# Minibinder interface review: a Hyphomicrobiales antitoxin

The target is the antitoxin of a toxin-antitoxin stability system from Hyphomicrobiales.

Target sequence: MPQIIEKTVYAFNELSDRAKERARDWWRGCEASDFDPDCVLEDAQRVADLLGITLAQKPVKLMGGGTRYEPTIYYSGFSSQGDGACYEGSYRYQKGATKAIRGYAPEDKELHRIADELQRIQKGYFYGLTARMKHDGHYDHAYSMSVDVDHDRNPYCVDANLERELAEPLRDFANWIYRQLEREYEYRMSAENVDESIEINGYQFDENGQIH

Starting minibinder: MDEERRLRERYFREFTSAFKRVLKRVKNRRTLRAAYRAKRIMDNARRRGQPPETMERALEQVRAIEARV

In silico complex, binder last:
């Protein structure tokens, strides 16, 4: 014969301070396991489009048998050992990029600098510089990304110094992507986000802060 | 149980439609981040079997964003 056992459950705000910290640790474990880069990657795709970077797309099968495409961005994090991001795609001059970036992300000074640098370099070469970016290495890092530079009207103007000069802002974009992923992770682990997330989702706990 | 499952499915479908419309119209990073915050609430509620009310709150958030884009 089954028995009914009564058990007191608590909302997050009903927990003692020690029990709240246990609930936070539980949620942080969920966030570490469930980290979802989609917002950051969507932001990166919009920024790439504005900069004149066409990210390579890779097919991903859907449960219903269809296919969707995702940008080819690789990353590993979030420790200090060889962590980073890289991407694959192509670059060409995008007219109006410096203004468009400032409209989209008015507070992101690193993006403004990247857009300005790309424009400065392009201006010196009649806006004809192009590049291809490929993941080429063991780590997911900006310097595991090869950058092959060309010019659409005068290939003879491209030398090793120009190739290094244009590659830097393109690699800076990979570093920028990594920083956005790192900041998103840090935000998700923050006490502010953790408490709000637990409260909004309405989880219930025992008196010690263990999930019910 | 069947009514609760039906509500959850309806809220998820309505959220997904509204979210896609927001993404097509969004023109700035702040609005993009707000939409994805609502998506996180919806996805967590769905994955972890939260009550339909949590899904309704996420839907209300994305609809408020949709009205502004």
């Amino acid at each position: 014969m089954p028995q009914i056992i009564e058990k007191t459950v608590y909302a997050f705000n009903e927990l003692s301070d020690r029990a709240k910290e246990r609930a936070r640790d539980w949620w942080r474990g969920c966030e570490a396991s469930d980290f979802d880069p989609d917002c950051v990657l969507e932001d990166a795709q919009r920024v790439a489009d504005l900069l004149g970077i066409t990210l390579a797309q890779k097919p991903v099968k859907l449960m219903g048998g269809g296919t969707r495409y995702e940008p080819t961005i690789y990353y590993s994090g979030f420790s200090s050992q060889g962590d980073g991001a890289c991407y694959e795609g192509s670059y060409r001059y995008q007219k109006g990029a410096t203004k468009a970036i400032r409209g989209y992300a008015p507070e992101d000074k690193e993006l403004h600098r990247i857009a300005d640098e790309l424009q400065r370099i392009q201006k010196g070469y009649f806006y004809g510089l192009t590049a291809r970016m490929k993941h080429d290495g063991h780590y997911d890092h900006a310097y595991s990304m090869s950058v092959d530079v060309d010019h659409d009207r005068n290939p003879y103007c491209v030398d090793a110094n120009l190739e290094r000069e244009l590659a830097e802002p393109l690699r800076d974009f990979a570093n920028w992507i990594y920083r956005q992923l790192e900041r998103e992770y840090e935000y998700r682990m923050s006490a502010e986000n953790v408490d709000e997330s637990i409260e909004i989702n309405g989880y219930q706990f025992d008196e010690n802060g263990q999930i019910h | 149980m069947d009514e609760e499952r039906r509500l959850r499915e309806r809220y998820f479908r309505e959220f997904t439609s509204a979210f896609k419309r927001v993404l097509k119209r969004v023109k700035n990073r702040r609005t993009l981040r707000a939409a994805y915050r609502a998506k996180r609430i919806m996805d967590n509620a769905r994955r972890r079997g939260q009550p339909p009310e949590t899904m309704e709150r996420a839907l209300e958030q994305v609809r408020a964003i949709e009205a502004r884009v």

All structures and binding effects here are model predictions, so experiments could show something different.

## The ends of helix 2

Arg29His + Arg37Trp, both in the binder's second helix, is predicted to impair binding severely. Arg29 forms salt bridges with target Asp43 and Asp108. Histidine keeps the contacts with Asp43 and target Tyr104, but no salt bridge survives. Trp37 gives up arginine's hydrogen bond to target Tyr187 and lies against target Glu196 and Ser197 instead. Either loss could be responsible.

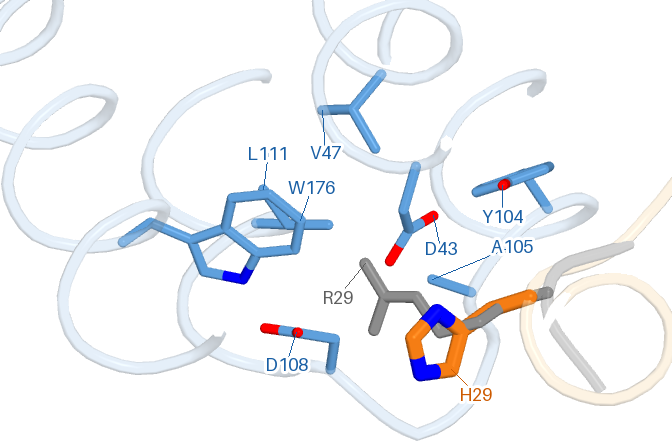
Arg29His near target Asp43, Tyr104 and Asp108, with the old side chain gray, the new one orange and target residues blue. Dashes in these pictures mark polar contacts in a single prediction; a bond that most other predictions lack is treated as absent in the text.

With Gln50Arg, in the loop after helix 2, predicted affinity decreases sharply. Gln50 rests against target Tyr203, whereas the mutant cannot be placed reliably on the target. A longer, charged side chain may fit poorly here, but no trustworthy contacts confirm that.

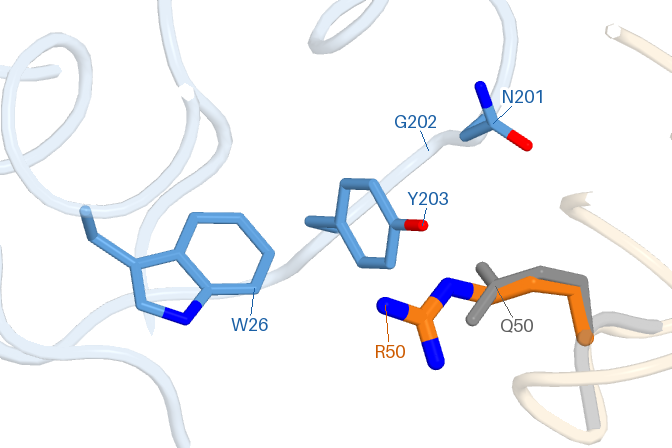
Gln50Arg overlaid on the earlier pose, near target Trp26, Asn201 and Tyr203.

## Helix 3 and the loop before helix 2

Predicted affinity increases with Asn28Asp + Gln61Arg, and this design becomes the running best. Loop residue 28 only grazes target Tyr104 in either form. In helix 3, Gln61 has no lasting contact, while Arg61 reaches target Glu196 to form a salt bridge. That charge pair is the likelier source of the gain, although the mutations are not tested apart.

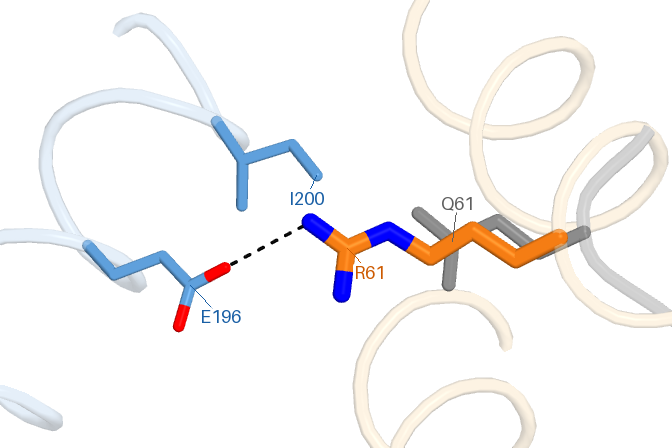
Gln61Arg beside target Glu196 and Ile200.

## Along helix 2

Arg40Ile causes a large decrease in predicted affinity. Binder Arg40 pairs with target Glu31, despite sitting near the positive target Arg188. Isoleucine cannot make that salt bridge and instead meets target Cys39, Val40 and Glu184 in a different binding pose. The charge pair probably helps set the binder's position.

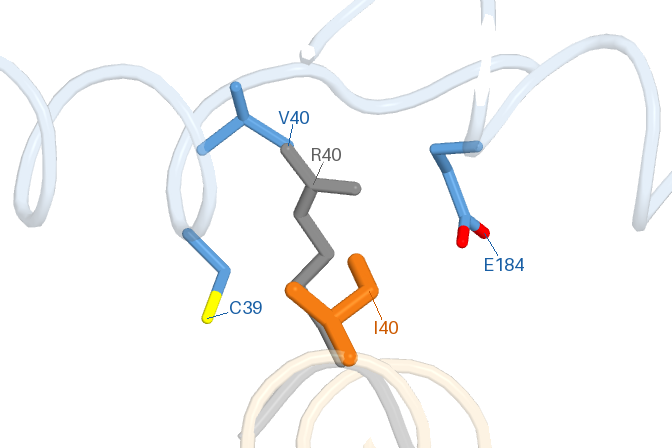
Arg40Ile near target Cys39, Val40 and Glu184, with the old binder overlaid on the new pose.

Tyr36Phe leaves predicted affinity about unchanged, so the running best keeps tyrosine. Both rings lie against target Asp38, Cys39 and Glu42, which suggests that the hydroxyl is dispensable. Binder Asn44 gains hydrogen bonds to target Asn201 and Tyr203, without an evident net benefit.

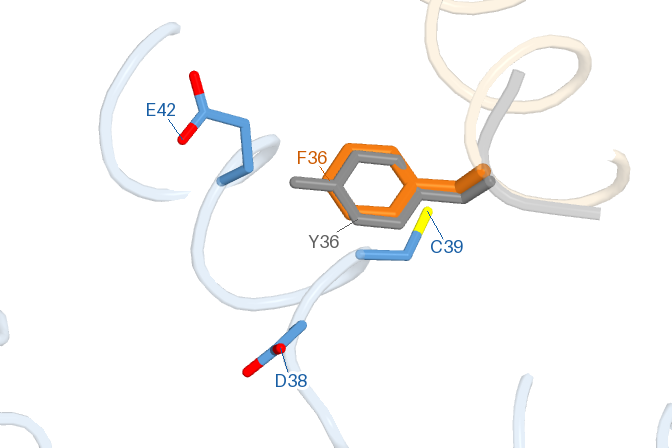
Tyr36Phe beside target Asp38, Cys39 and Glu42.

Arg48Gln is predicted to impair binding. Near the end of helix 2, Arg48 touches target Cys30 and Tyr203 and forms a salt bridge with target Asp34. The shorter, neutral glutamine retains only Tyr203, and binder Gln50 loses its own contact with that ring. These losses together may explain the decrease.

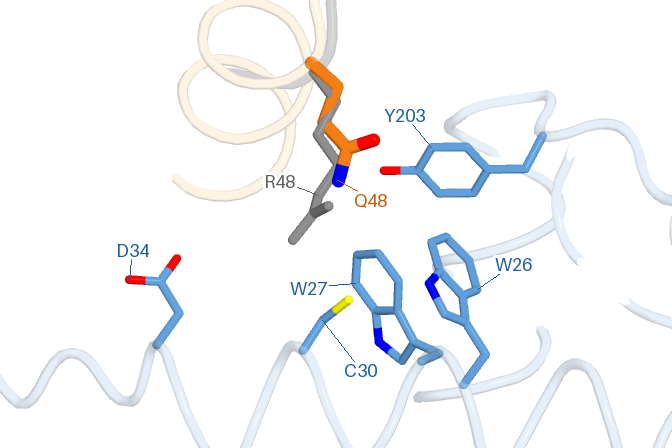
Arg48Gln among target Trp26, Cys30, Asp34 and Tyr203.

For Arg30Lys + Tyr36Asp, predicted affinity decreases steeply. Lys30 keeps the positive charge but not arginine's salt bridge with target Glu107. Asp36 retains the contact with target Cys39, loses target Asp38 and Glu42, and brings a negative charge close to target Glu184. Replacing a broad ring with a small acid on this acidic surface is plausibly costly, but its share cannot be separated from that of Lys30.

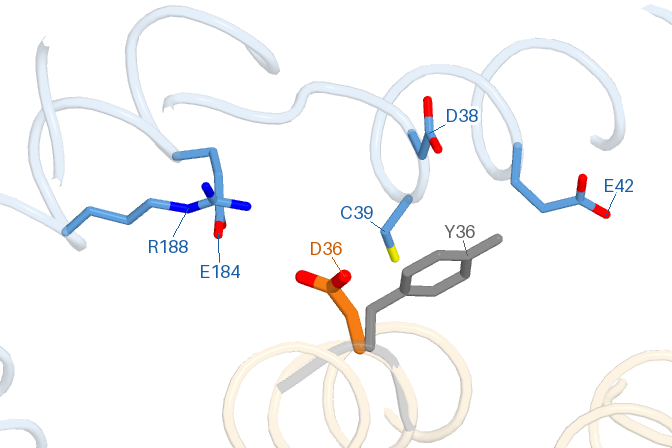
Tyr36Asp near target Asp38, Cys39, Glu42 and Glu184.

## Helix 1

Leu23Met makes no appreciable difference to predicted affinity and is not carried forward. Either residue hydrogen-bonds to target Arg46 through the binder's backbone, which probably explains why a similar hydrophobic side chain is tolerated.

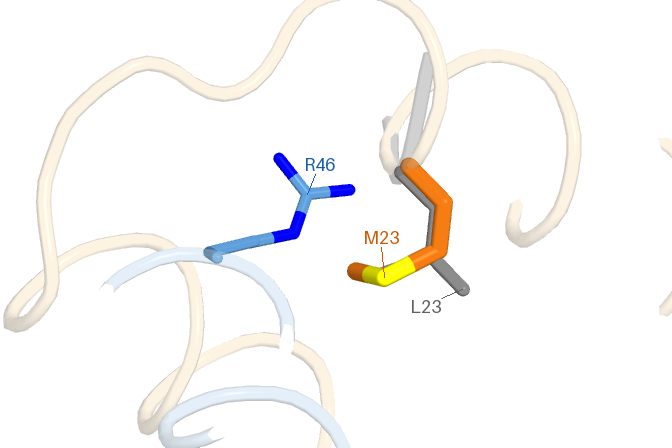
Leu23Met beside target Arg46.

## Helix 2 and its preceding loop

Arg37Ser is predicted to impair binding greatly. In the running best, Arg37 lies against the ring of target Tyr187. Serine is probably too short to replace that contact, though the mutant's placement is too uncertain to show what it does.

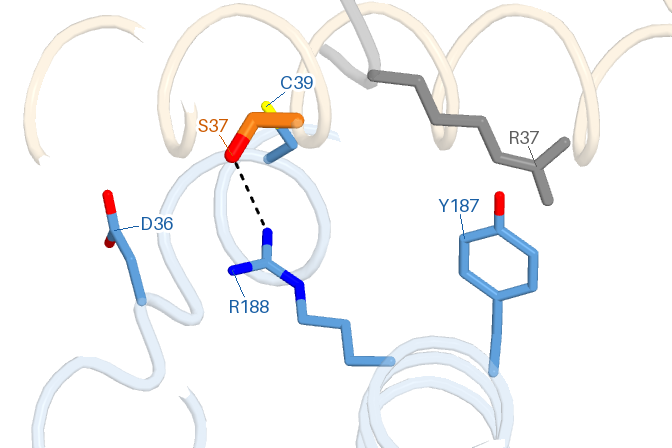
Arg37Ser near target Cys39, Tyr187 and Arg188.

Lys27Tyr brings a large decrease in predicted affinity. In the loop between helices 1 and 2, Lys27 only brushes target Tyr104, and the tyrosine mutant has no dependable pose. So light a contact does not explain the size of the effect.

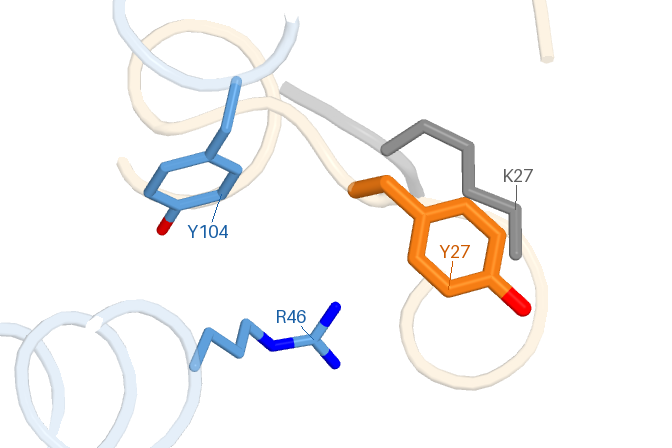
Lys27Tyr overlaid on the earlier pose, near target Arg46 and Tyr104.

Arg33Tyr is predicted to improve binding and joins Asp28 and Arg61 in the running best. Arg33 makes only glancing contact with target Cys39, Asp43 and Gln180. Tyrosine settles against Cys39 and Asp43 and hydrogen-bonds to the latter, so a rigid ring with a polar tip seems to suit this spot better than a flexible positive chain. Binder Arg37 also gains a salt bridge with target Glu184, and binder Arg29 a contact with target Ala105, both of which may contribute.

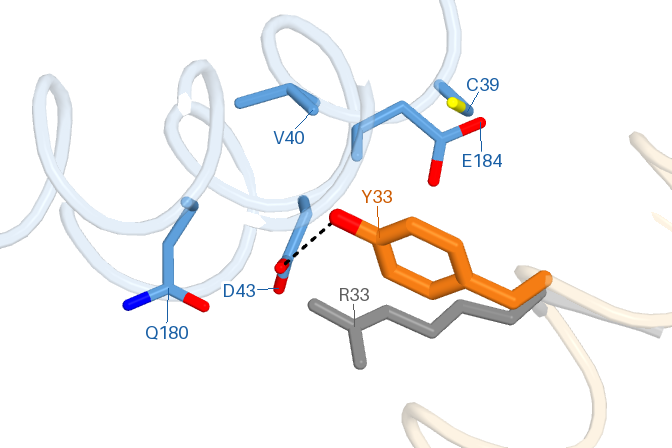
Arg33Tyr near target Cys39, Asp43 and Gln180.

## Charged positions on helices 2 and 3

Predicted affinity decreases sharply with Arg40Tyr + Arg61Gln. The salt bridges to target Glu31 and Glu196 both disappear, and Gln61 also loses arginine's contact with target Ile200. The pose changes, with Tyr40 touching target Cys39, Val40 and Glu184 and hydrogen-bonding to target Asp43. The shift echoes Arg40Ile and again points to Arg40 as an anchor, though reverting position 61 may add to the loss.

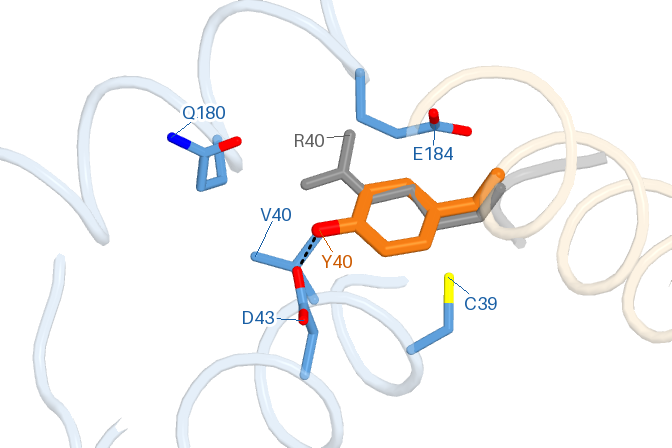
Arg40Tyr near target Cys39, Val40, Asp43 and Glu184, with the old binder overlaid on the new pose.

Arg29Tyr + Arg30His is predicted to impair binding severely. Tyr29 preserves the contacts with target Asp43, Tyr104 and Ala105, including the backbone hydrogen bond to Tyr104. It loses the salt bridges to target Asp43 and Asp108 and a hydrogen bond to target Gln180. His30 hydrogen-bonds to target Glu107, which Arg30 only skims in the running best. Elsewhere, binder Arg37 loses its hydrogen bond to target Tyr187. As with His29, the missing positive charge is a likely cause, but neither design isolates position 29.

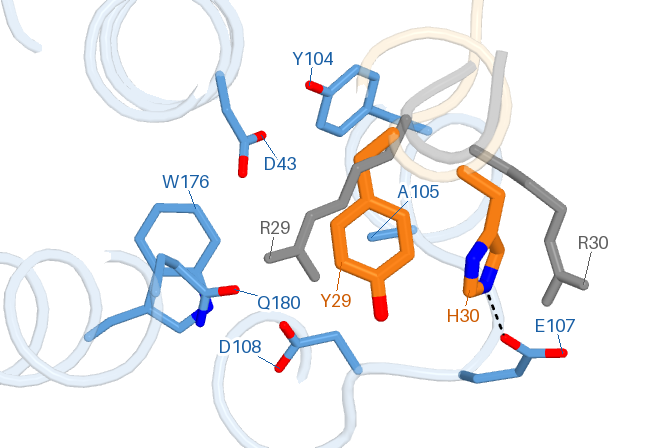
Arg29Tyr + Arg30His near target Asp43, Tyr104, Glu107 and Asp108.

With Arg47Lys + Arg48Asn, predicted affinity holds about steady, and neither mutation is adopted. Lys47 maintains the salt bridge with target Asp34. Asn48 loses arginine's contact with target Trp26 but stays against target Tyr203 and adds a hydrogen bond to it. That bond, which Gln48 lacked, may compensate. Arg48 also has no salt bridge with Asp34 in the current running best, so there may be less to lose than with Arg48Gln.

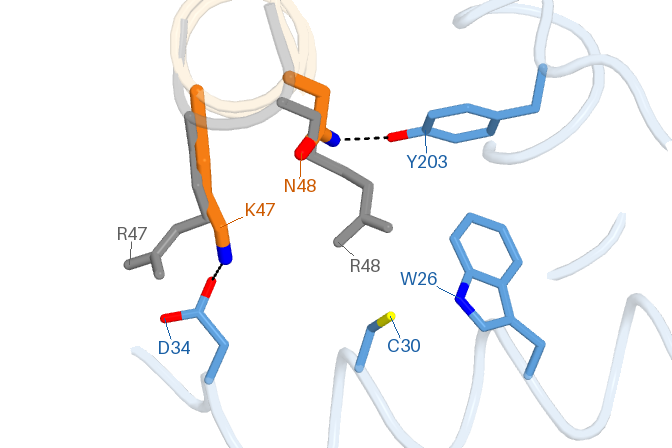
Arg47Lys + Arg48Asn near target Trp26, Asp34 and Tyr203.

Arg37Leu decreases predicted affinity. Arg37 now combines a salt bridge to target Glu184 with a hydrogen bond and close contact to target Tyr187. Leucine can form neither polar interaction and scarcely reaches the ring. Together with the serine and tryptophan designs, this suggests that the site needs both reach and a polar tip.

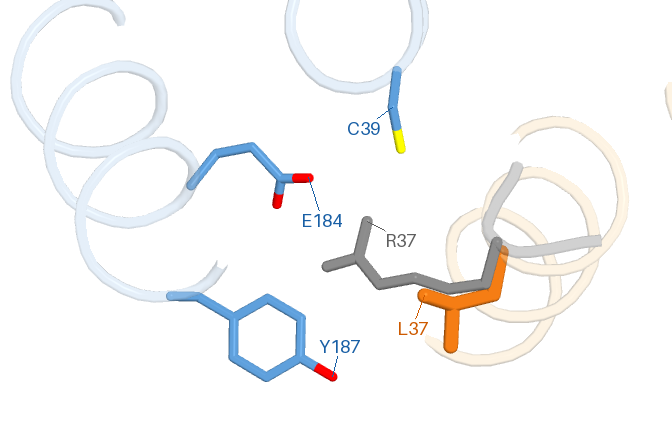
Arg37Leu near target Cys39, Glu184 and Tyr187.

## The best design

The best design overall carries Asn28Asp + Arg33Tyr + Gln61Arg. Its predicted affinity is much higher than the starting design's, and its interface is modelled with confidence.

Final sequence: MDEERRLRERYFREFTSAFKRVLKRVKDRRTLYAAYRAKRIMDNARRRGQPPETMERALERVRAIEARV

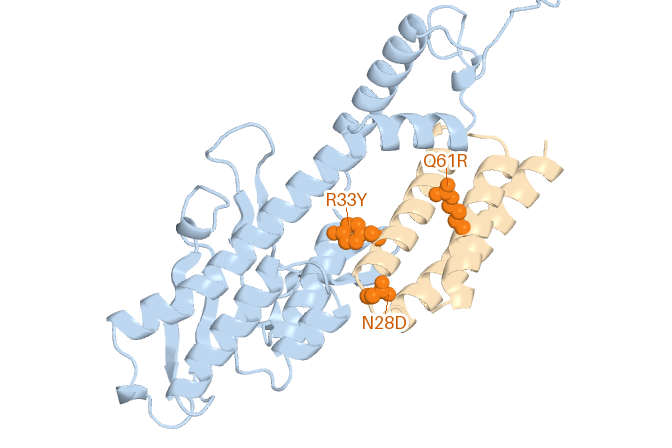
The final complex, with the target pale blue, the binder pale orange and side chains that differ from the start as orange spheres.

## What the target wants

The predictions favor a binder whose second helix presents long, positive side chains to the target's acidic residues. Arg37, facing target Glu184 and Tyr187, and Arg40, facing target Glu31, have the most direct support. Paired mutations also favor Arg29 against target Asp43 and Asp108, and Arg61 in helix 3 against target Glu196. Position 47 appears to accept either arginine or lysine opposite target Asp34.

Around target Cys39, the predictions favor aromatic rings: tyrosine at binder position 33, where it can hydrogen-bond to target Asp43, and tyrosine or phenylalanine at 36. Near target Tyr203, they favor keeping Gln50 and Arg48, with asparagine a possible alternative at 48 alongside Lys47. Position 23 reaches target Arg46 through its backbone and tolerates leucine or methionine.

They argue against neutral replacements at 37 and 40, glutamine at 48, arginine at 50 and tyrosine at 27. With less certainty, they also disfavor an acid at 36 and loss of the positive charge at 29.